A lone arginine stands out on the stretch of target surface discussed here, among strands rich in threonine and valine and a few mostly polar loops. The target is a fimbrial protein from Enterobacteriaceae, and the binder is a 113-residue nanobody.

Target sequence: MRITVFLLTFLSFLSDLWAVDIPINITGTIIIPPCQINNSNPVDVDFGNIRVSELDTKEHIKVVSFPVYCPYHQGEAYVKMTGQSMTGKDNVLATNIDGLGIELYQGGEGTGNHLILGSGSSGYGYEVINALSEKNVERTTFTFTAKIYKAEGVTINSGEFSASALINIVYL

Starting nanobody: DVQLVESGGGLVQPGGSLRLSCAASESISSFNLMAWYRQGPGEQRELVAVINDKRTLDYADSVKGRFTISRDNAKNMVYLLMSNLRPEDTAVYYCNRDPTSPWGQGTQVTVSS

This is the structural model for those sequences.
Amino acid sequence: MRITVFLLTFLSFLSDLWAVDIPINITGTIIIPPCQINNSNPVDVDFGNIRVSELDTKEHIKVVSFPVYCPYHQGEAYVKMTGQSMTGKDNVLATNIDGLGIELYQGGEGTGNHLILGSGSSGYGYEVINALSEKNVERTTFTFTAKIYKAEGVTINSGEFSASALINIVYL
Amino acid sequence: DVQLVESGGGLVQPGGSLRLSCAASESISSFNLMAWYRQGPGEQRELVAVINDKRTLDYADSVKGRFTISRDNAKNMVYLLMSNLRPEDTAVYYCNRDPTSPWGQGTQVTVSS
Repeated sequence: MRITVFLLTFLSFLSDLWAVDIPINITGTIIIPPCQINNSNPVDVDFGNIRVSELDTKEHIKVVSFPVYCPYHQGEAYVKMTGQSMTGKDNVLATNIDGLGIELYQGGEGTGNHLILGSGSSGYGYEVINALSEKNVERTTFTFTAKIYKAEGVTINSGEFSASALINIVYL
Repeated sequence: DVQLVESGGGLVQPGGSLRLSCAASESISSFNLMAWYRQGPGEQRELVAVINDKRTLDYADSVKGRFTISRDNAKNMVYLLMSNLRPEDTAVYYCNRDPTSPWGQGTQVTVSS
């Protein structure tokens, strides 16, 4: 009888040793950082003065290049250029002058690959075809071609023209 | 189609200097950007330095303070002045303006003790 009571009391002391587990909650978010465009500076394109008489008779083209820094650079490159497009034209950025737009192509002159405006089905824009000097590297250049577009049958008013767009580049 | 020819590479000891030159077949005054790239053994080409028609835009972190890009539109030339060279700078160096231009043969820079 005395031995049995001592054993039960000893087991009660052992149960007090089991109650020291403290949860540690470890959380975070894994993100795919987008490329840094032109060191976070605006990209400016200036066509200067264009004679109204030359809108139909000459091409007005600017090849635009800027550095990109892509800390994550694995997978497929996407470019999202967002701006007001001209109706029925997926690669023509509208200006403030009716009938005057900026036709956009990936890469340098004569490449023919459209720089399509908008988010695309992915929400990240469209696949980079030839606009990066090198793919899947941390540092490279992005190049696009901007060409003055005049809608057919529209009289273009003289004056300053402008257009704007936002650009983002990411690897997925 | 613009042709770009790199020159000025060679063998140099650590801490040495080289000046690379890029000769263009067409006027570069209308180009908004000229750049130097390098490709080490078994590596992809990486951007080293970028200059536009007005100022230097960027350097790779590994070369900041040691390399200087410049352009001379009158001579139709782009330069890369490399100083305090390290073994890690060993690569073939290329100049470029846009991705539709063919890459040249480049110029080999070798830094070894």

All structures and outcomes were computed, with effects judged by comparing predicted interfaces, and nothing was measured. Numbering runs sequentially along each chain, without an antibody scheme. Every mutation was made in the nanobody, on the best design so far, called the current lead. The starting design had no reliable predicted pose.

## Trial 1: position 97

By the model's reckoning, the Arg97Tyr variant was a weaker binder than the current lead. The mutation replaced a flexible, positive CDR3 side chain with an aromatic ring. Neither version docked convincingly, so contacts could not explain the drop.

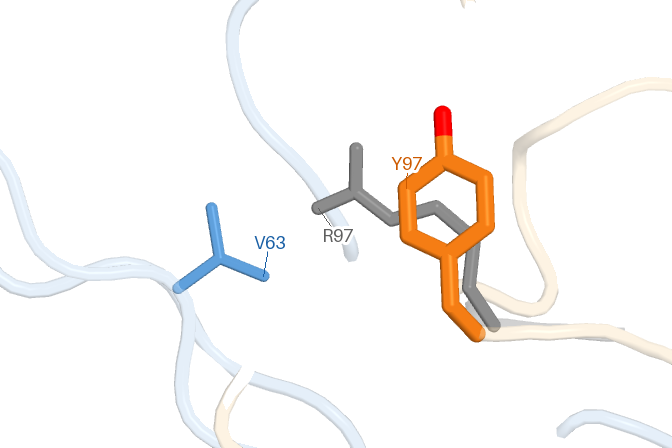
Arg97Tyr near target Val63, with the old side chain gray, the new one orange and target residues blue. Dashes in these pictures mark polar contacts in a single prediction; the text follows the consensus of the predictions, so the two can differ.

## Trial 2: positions 58 and 99

With Asp58Tyr in CDR2 and Pro99Ile in CDR3, predicted affinity decreased. Both added hydrophobic bulk, and the first removed a negative charge. The pose remained uncertain, and neither mutation could be blamed individually.

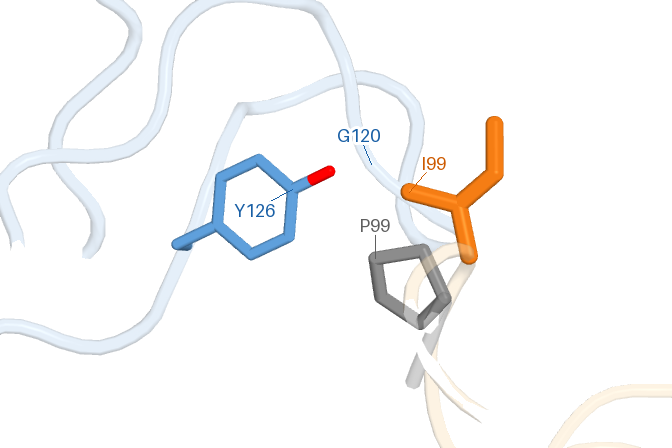
Pro99Ile with target Gly120 and Tyr126, the old binder superposed on the new pose.

## Trial 3: position 96

Asn96Thr likely made the nanobody a looser binder than the current lead. It exchanged an amide for a branched hydroxyl side chain at the base of CDR3, again without a trustworthy interface to interpret.

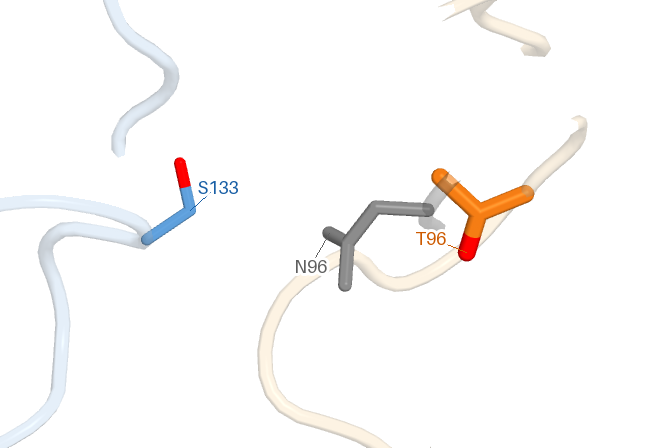
Asn96Thr near target Ser133.

## Trial 4: position 100

Modelled binding strength for the Thr100Gln variant seemed lower than for the current lead. A longer polar side chain at this CDR3 position did not settle the pose, and the reason for the loss stayed unclear.

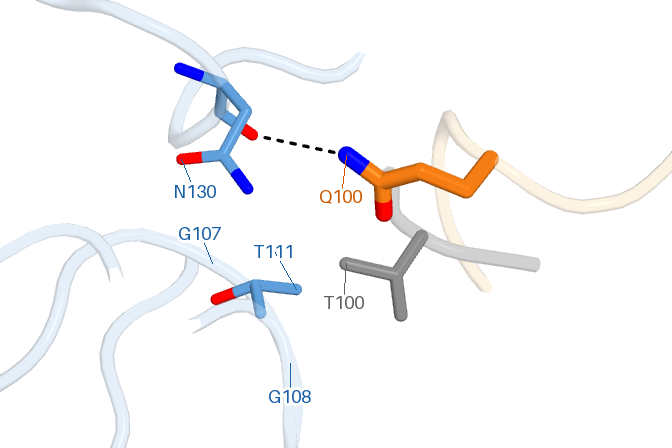
Thr100Gln with target Gly107, Gly108, Thr111 and Asn130.

## Trial 5: positions 99 and 100

With the current lead as the baseline, Pro99Ser plus Thr100Asn raised predicted affinity greatly, and both were carried forward.

A credible pose now appeared. The nanobody's Ser99 hydrogen-bonded to the backbone of target Asn130, lay against Ala131 and Leu132, and used its own backbone to bond with Thr143. Its neighbor Asn100 rested on target Gly107, Gly108 and Thr111, bonding to the Gly108 backbone.

Glycine-rich loops leave their backbone accessible, which suits short polar partners. Replacing proline also frees a backbone NH and relaxes a constraint on the loop. Either effect may have helped, but the credit belonged to the pair.

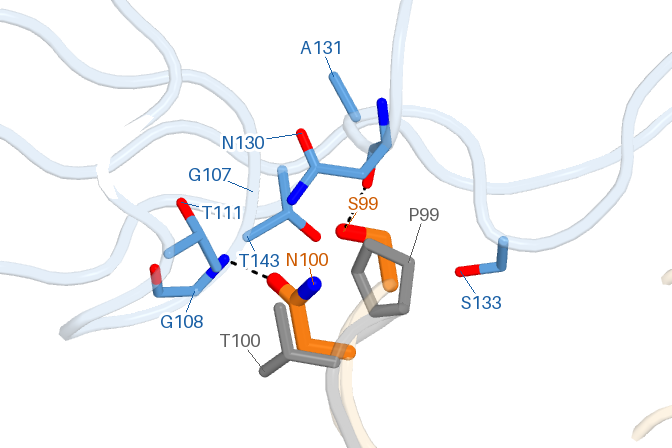
Pro99Ser and Thr100Asn with target Gly107, Gly108, Thr111, Asn130, Ala131, Ser133 and Thr143.

## Trial 6: position 33

The Leu33Tyr variant was, by the model's reckoning, about as good a binder as the current lead, and was not kept.

In CDR1, leucine had touched target Ser65, Phe66 and Thr141. Tyrosine gave up Phe66 but added a hydrogen bond to Thr141. Elsewhere, the nanobody's Tyr37 gained packing and a hydrogen bond with target Ser133, while its Asn32 lost a bond to the target's Ser65 backbone. These gains and losses may have cancelled.

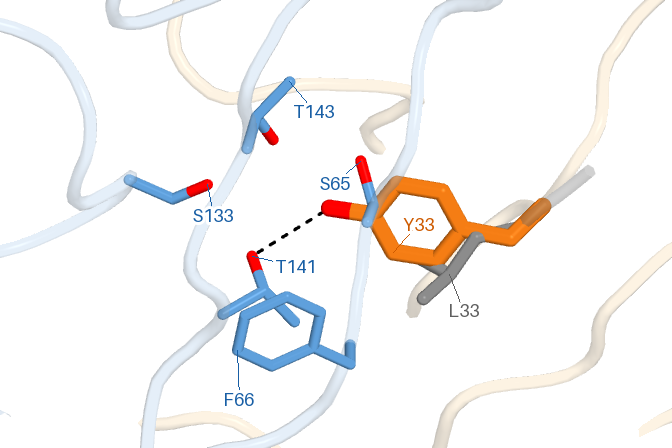
Leu33Tyr with target Ser65, Phe66, Ser133, Thr141 and Thr143.

## Trial 7: position 33

With Leu33Ile, predicted affinity increased, and this variant became the current lead.

Isoleucine retained target Ser65 and Thr141 and dropped Phe66, so extra contact did not explain the gain. Its branching close to the backbone favors an extended conformation and may have suited the local shape.

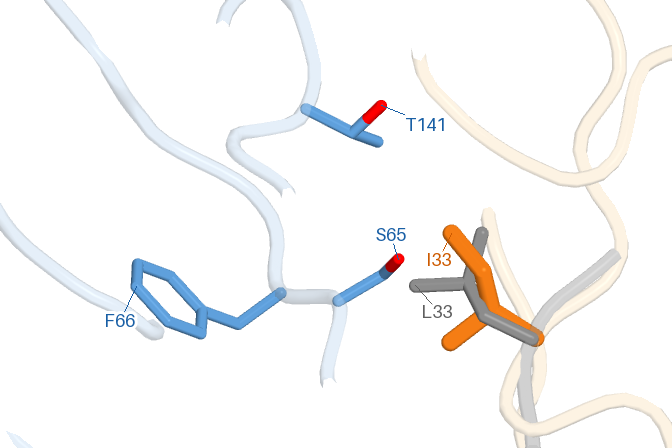
Leu33Ile with target Ser65, Phe66 and Thr141.

## Trial 8: positions 33 and 56

Ile33Tyr together with Thr56Val likely loosened binding relative to the current lead.

Tyrosine kept target Ser65 but lost Thr141. The nanobody's Asn32 again lost its bond to the target's Ser65 backbone, although framework Leu47 reached target Pro67. Position 56 in CDR2 made no consistent contact as either residue. Since tyrosine had only matched leucine, which isoleucine beat, it was the likelier cause, though valine was not tested alone.

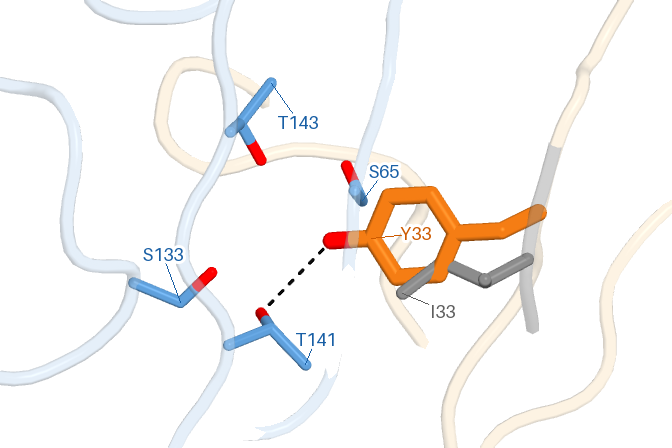
Ile33Tyr with target Ser65, Ser133, Thr141 and Thr143.

## Trial 9: positions 57 and 100

For the variant carrying Leu57Gln and Asn100His, modelled binding strength seemed far lower than for the current lead.

In CDR2, Gln57 preserved leucine's backbone hydrogen bond to target Asn39 but lost the packing on Pro67. His100 abandoned target Gly107, Gly108 and Thr111 and merely grazed Ser133. The pose shifted: the nanobody's Asn32 switched its bond from the backbone of target Ser65 to that of Val63, and its Tyr37 left target Thr140. New CDR2 contacts evidently did not compensate. The histidine ring may have fitted the glycine loop poorly, but the two mutations were not separated.

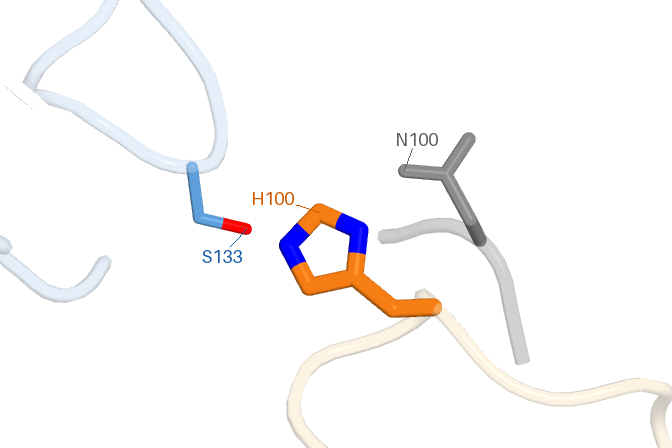
Asn100His with target Ser133, the old binder superposed on the new pose.

## Trial 10: positions 33 and 57

Against the current lead, Ile33Gln plus Leu57Thr raised predicted affinity, and both were carried forward.

Gln33 lay against target Ser65 and Phe66, where isoleucine had touched Ser65 and Thr141. Thr57 made no lasting contact, surrendering leucine's hold on target Asn39 and Pro67. The nanobody's Tyr37 also lost target Thr140, and its Asp58 lost Pro67. In exchange, its Arg97 backbone formed a hydrogen bond with target Ser65. One reading is that a smaller CDR2 residue let CDR3 sit better against that strand.

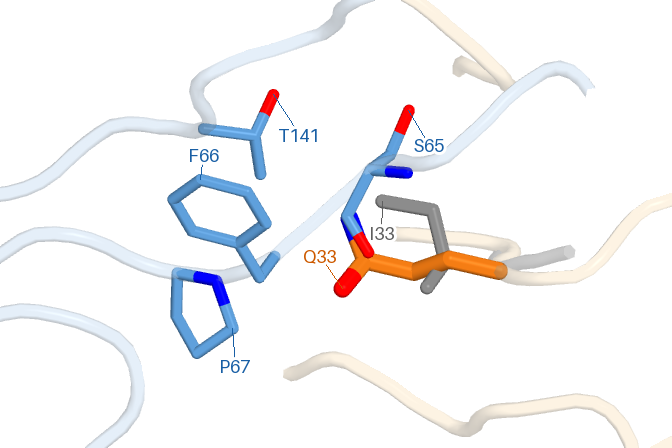
Ile33Gln with target Ser65, Phe66, Pro67 and Thr141.

## Trial 11: positions 33 and 99

The variant with Gln33Leu and Ser99Thr was, as the model saw it, a much weaker binder than the current lead.

Leu33 added target Thr141 to glutamine's contacts. Thr99 kept the bond to the target's Asn130 backbone and reached Gly108 and Ser133, but lost the backbone bond to Thr143. The nanobody's Arg97 also let go of target Ser65, and its Asn100 left Thr111 while bonding to the Glu109 backbone. Threonine's extra methyl may have displaced CDR3, although leucine could also have been responsible.

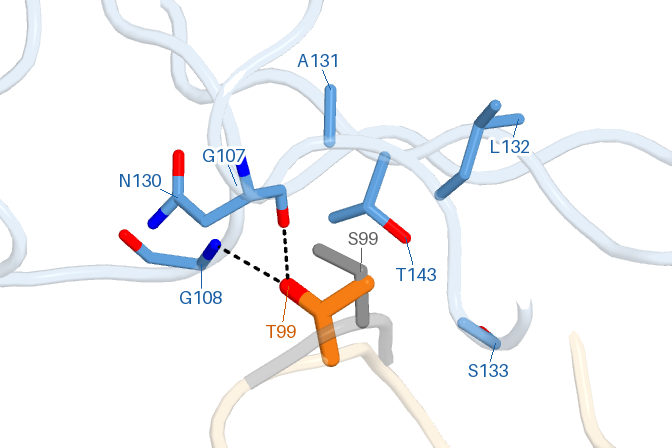
Ser99Thr with target Gly107, Gly108, Asn130, Ala131, Leu132, Ser133 and Thr143.

## Trial 12: position 57

With Thr57Leu alone, predicted affinity decreased sharply.

Leucine recovered its contacts with target Asn39 and Pro67, and the nanobody's Tyr37 and Asp58 regained Thr140 and Pro67, respectively. Its Gln33 traded packing on target Phe66 for a bond to that residue's backbone. Meanwhile, CDR3 lost the Arg97 bond to target Ser65 and the Asn100 packing on Gly108.

This reversal showed that, alongside Gln33, the model preferred threonine even though it had no steady target contact. Its benefit was probably indirect, through the seating of the loops.

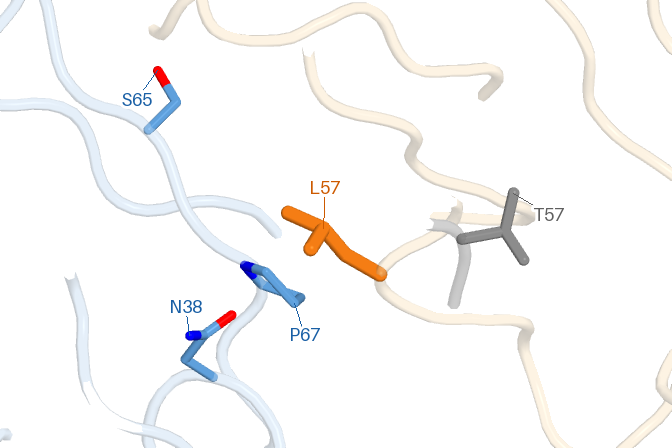
Thr57Leu with target Asn38, Ser65 and Pro67.

## Trial 13: position 33

Gln33Tyr likely made the nanobody a far looser binder than the current lead.

The ring retained target Ser65 and Phe66, added Pro67, and hydrogen-bonded to Asn38. The nanobody's Tyr37, however, moved from target Ser133 to Thr140. That rearrangement may have been costly, but the contacts did not clearly account for so large a drop.

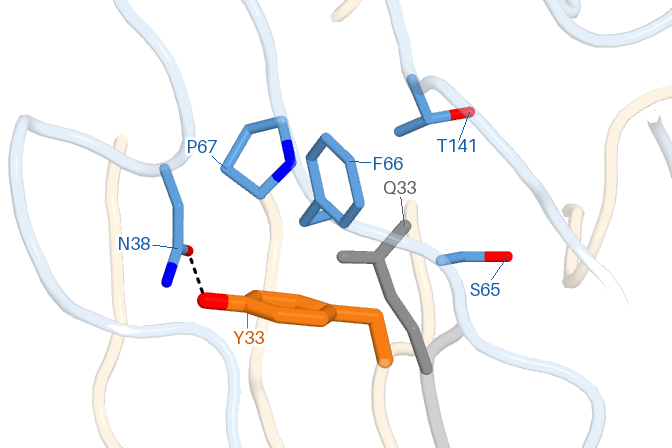
Gln33Tyr with target Asn38, Ser65, Phe66, Pro67 and Thr141.

## Trial 14: position 99

Modelled binding strength for the Ser99Tyr variant seemed far below that of the current lead, and the pose became unreliable.

Serine had nestled among target Asn130, Ala131, Leu132 and Thr143. A tyrosine ring was probably too large for that space.

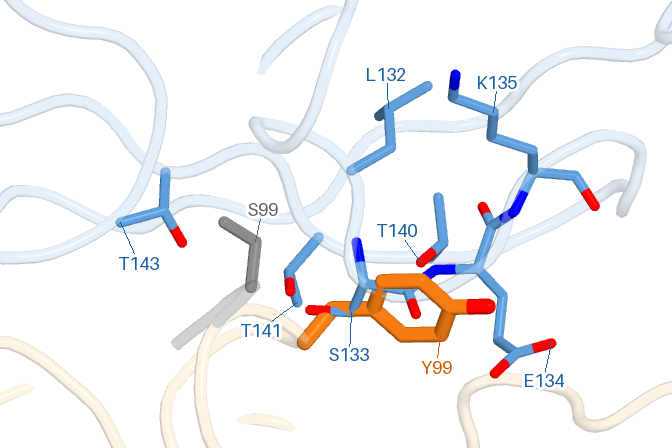
Ser99Tyr superposed on the earlier design's pose, with target Leu132, Ser133, Glu134, Lys135, Thr140, Thr141 and Thr143.

## Trial 15: positions 33 and 99

Taking the current lead as the baseline, Gln33Tyr plus Ser99Ala lowered predicted affinity greatly.

Tyr33 repeated its contacts from trial 13. Ala99 kept the packing on target Ala131 and Leu132 and the backbone bond to Thr143. Lacking a hydroxyl, it lost the bond to the target's Asn130 backbone, which the nanobody's Asn100 picked up. Tyrosine alone had already caused a large drop, so this said little about alanine.

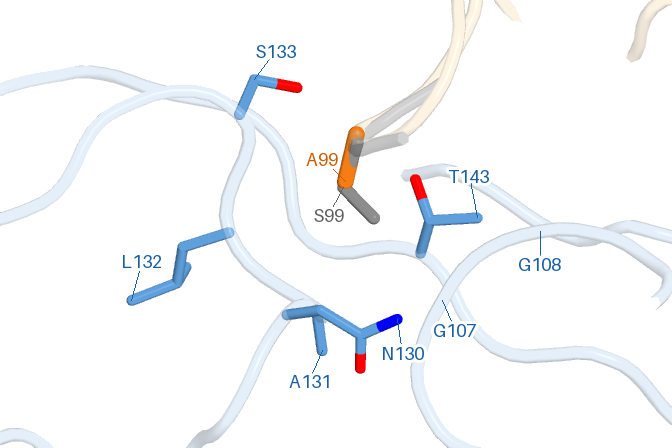
Ser99Ala with target Gly107, Gly108, Asn130, Ala131, Leu132, Ser133 and Thr143.

## Trial 16: positions 57 and 99

By the model's reckoning, the variant with Thr57Leu and Ser99Ala was a weaker binder than the current lead.

Leu57 again engaged target Asn39 and Pro67, while CDR3 lost the same contacts with target Ser65 and Gly108 as in trial 12. Ala99 held its place without the bond to target Asn130. The decline was milder than with Thr57Leu alone, suggesting that small size mattered more at position 99 than the hydroxyl did.

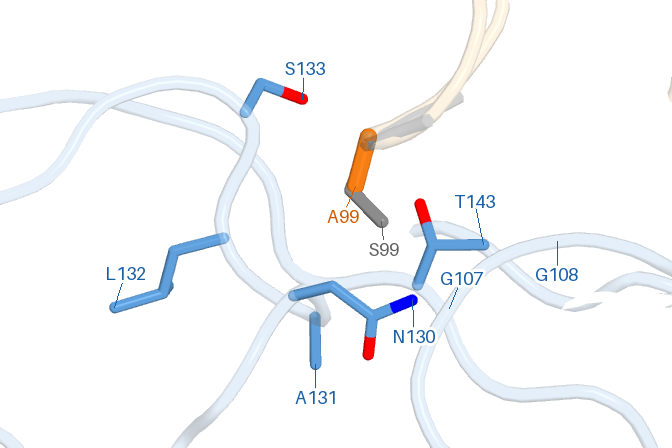
Ser99Ala beside target Gly107, Gly108, Asn130, Ala131, Leu132, Ser133 and Thr143.

## What the target wants

The best design came from trial 10 and carried Leu33Gln, Leu57Thr, Pro99Ser and Thr100Asn. It had a confident interface and was predicted to bind far better than the start.

Final nanobody: DVQLVESGGGLVQPGGSLRLSCAASESISSFNQMAWYRQGPGEQRELVAVINDKRTTDYADSVKGRFTISRDNAKNMVYLLMSNLRPEDTAVYYCNRDSNSPWGQGTQVTVSS

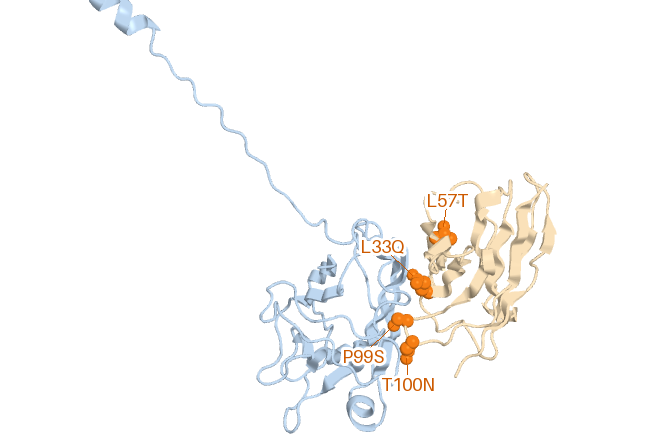
The final complex, with the target pale blue, the nanobody pale orange and mutated side chains as orange spheres.

Much of the modelled interface came from framework residues that were never varied. The nanobody's Asp61 formed a salt bridge with the target's lone site arginine, Arg139, and its Arg45 formed another with Glu134. Its Leu47 covered target Pro67 and Arg139 through Thr141, while its Tyr37 hydrogen-bonded to Ser133 and Thr141. In the loops, nanobody Asn32 and the Arg97 backbone both bonded to target Ser65.

Around that core, the predictions favored a small residue at nanobody position 99, with serine the best supported, next to an Asn100 that could bond to the target's glycine-loop backbone. They favored Gln33 against target Ser65 and Phe66, paired with threonine at position 57. They disfavored tyrosine at 99, tyrosine in place of Gln33, and leucine at 57 alongside Gln33, while Thr99 and His100 were suspect only from double mutants. Above all, they argued against adding bulk to gain local contacts when it cost CDR3 its hold on the target.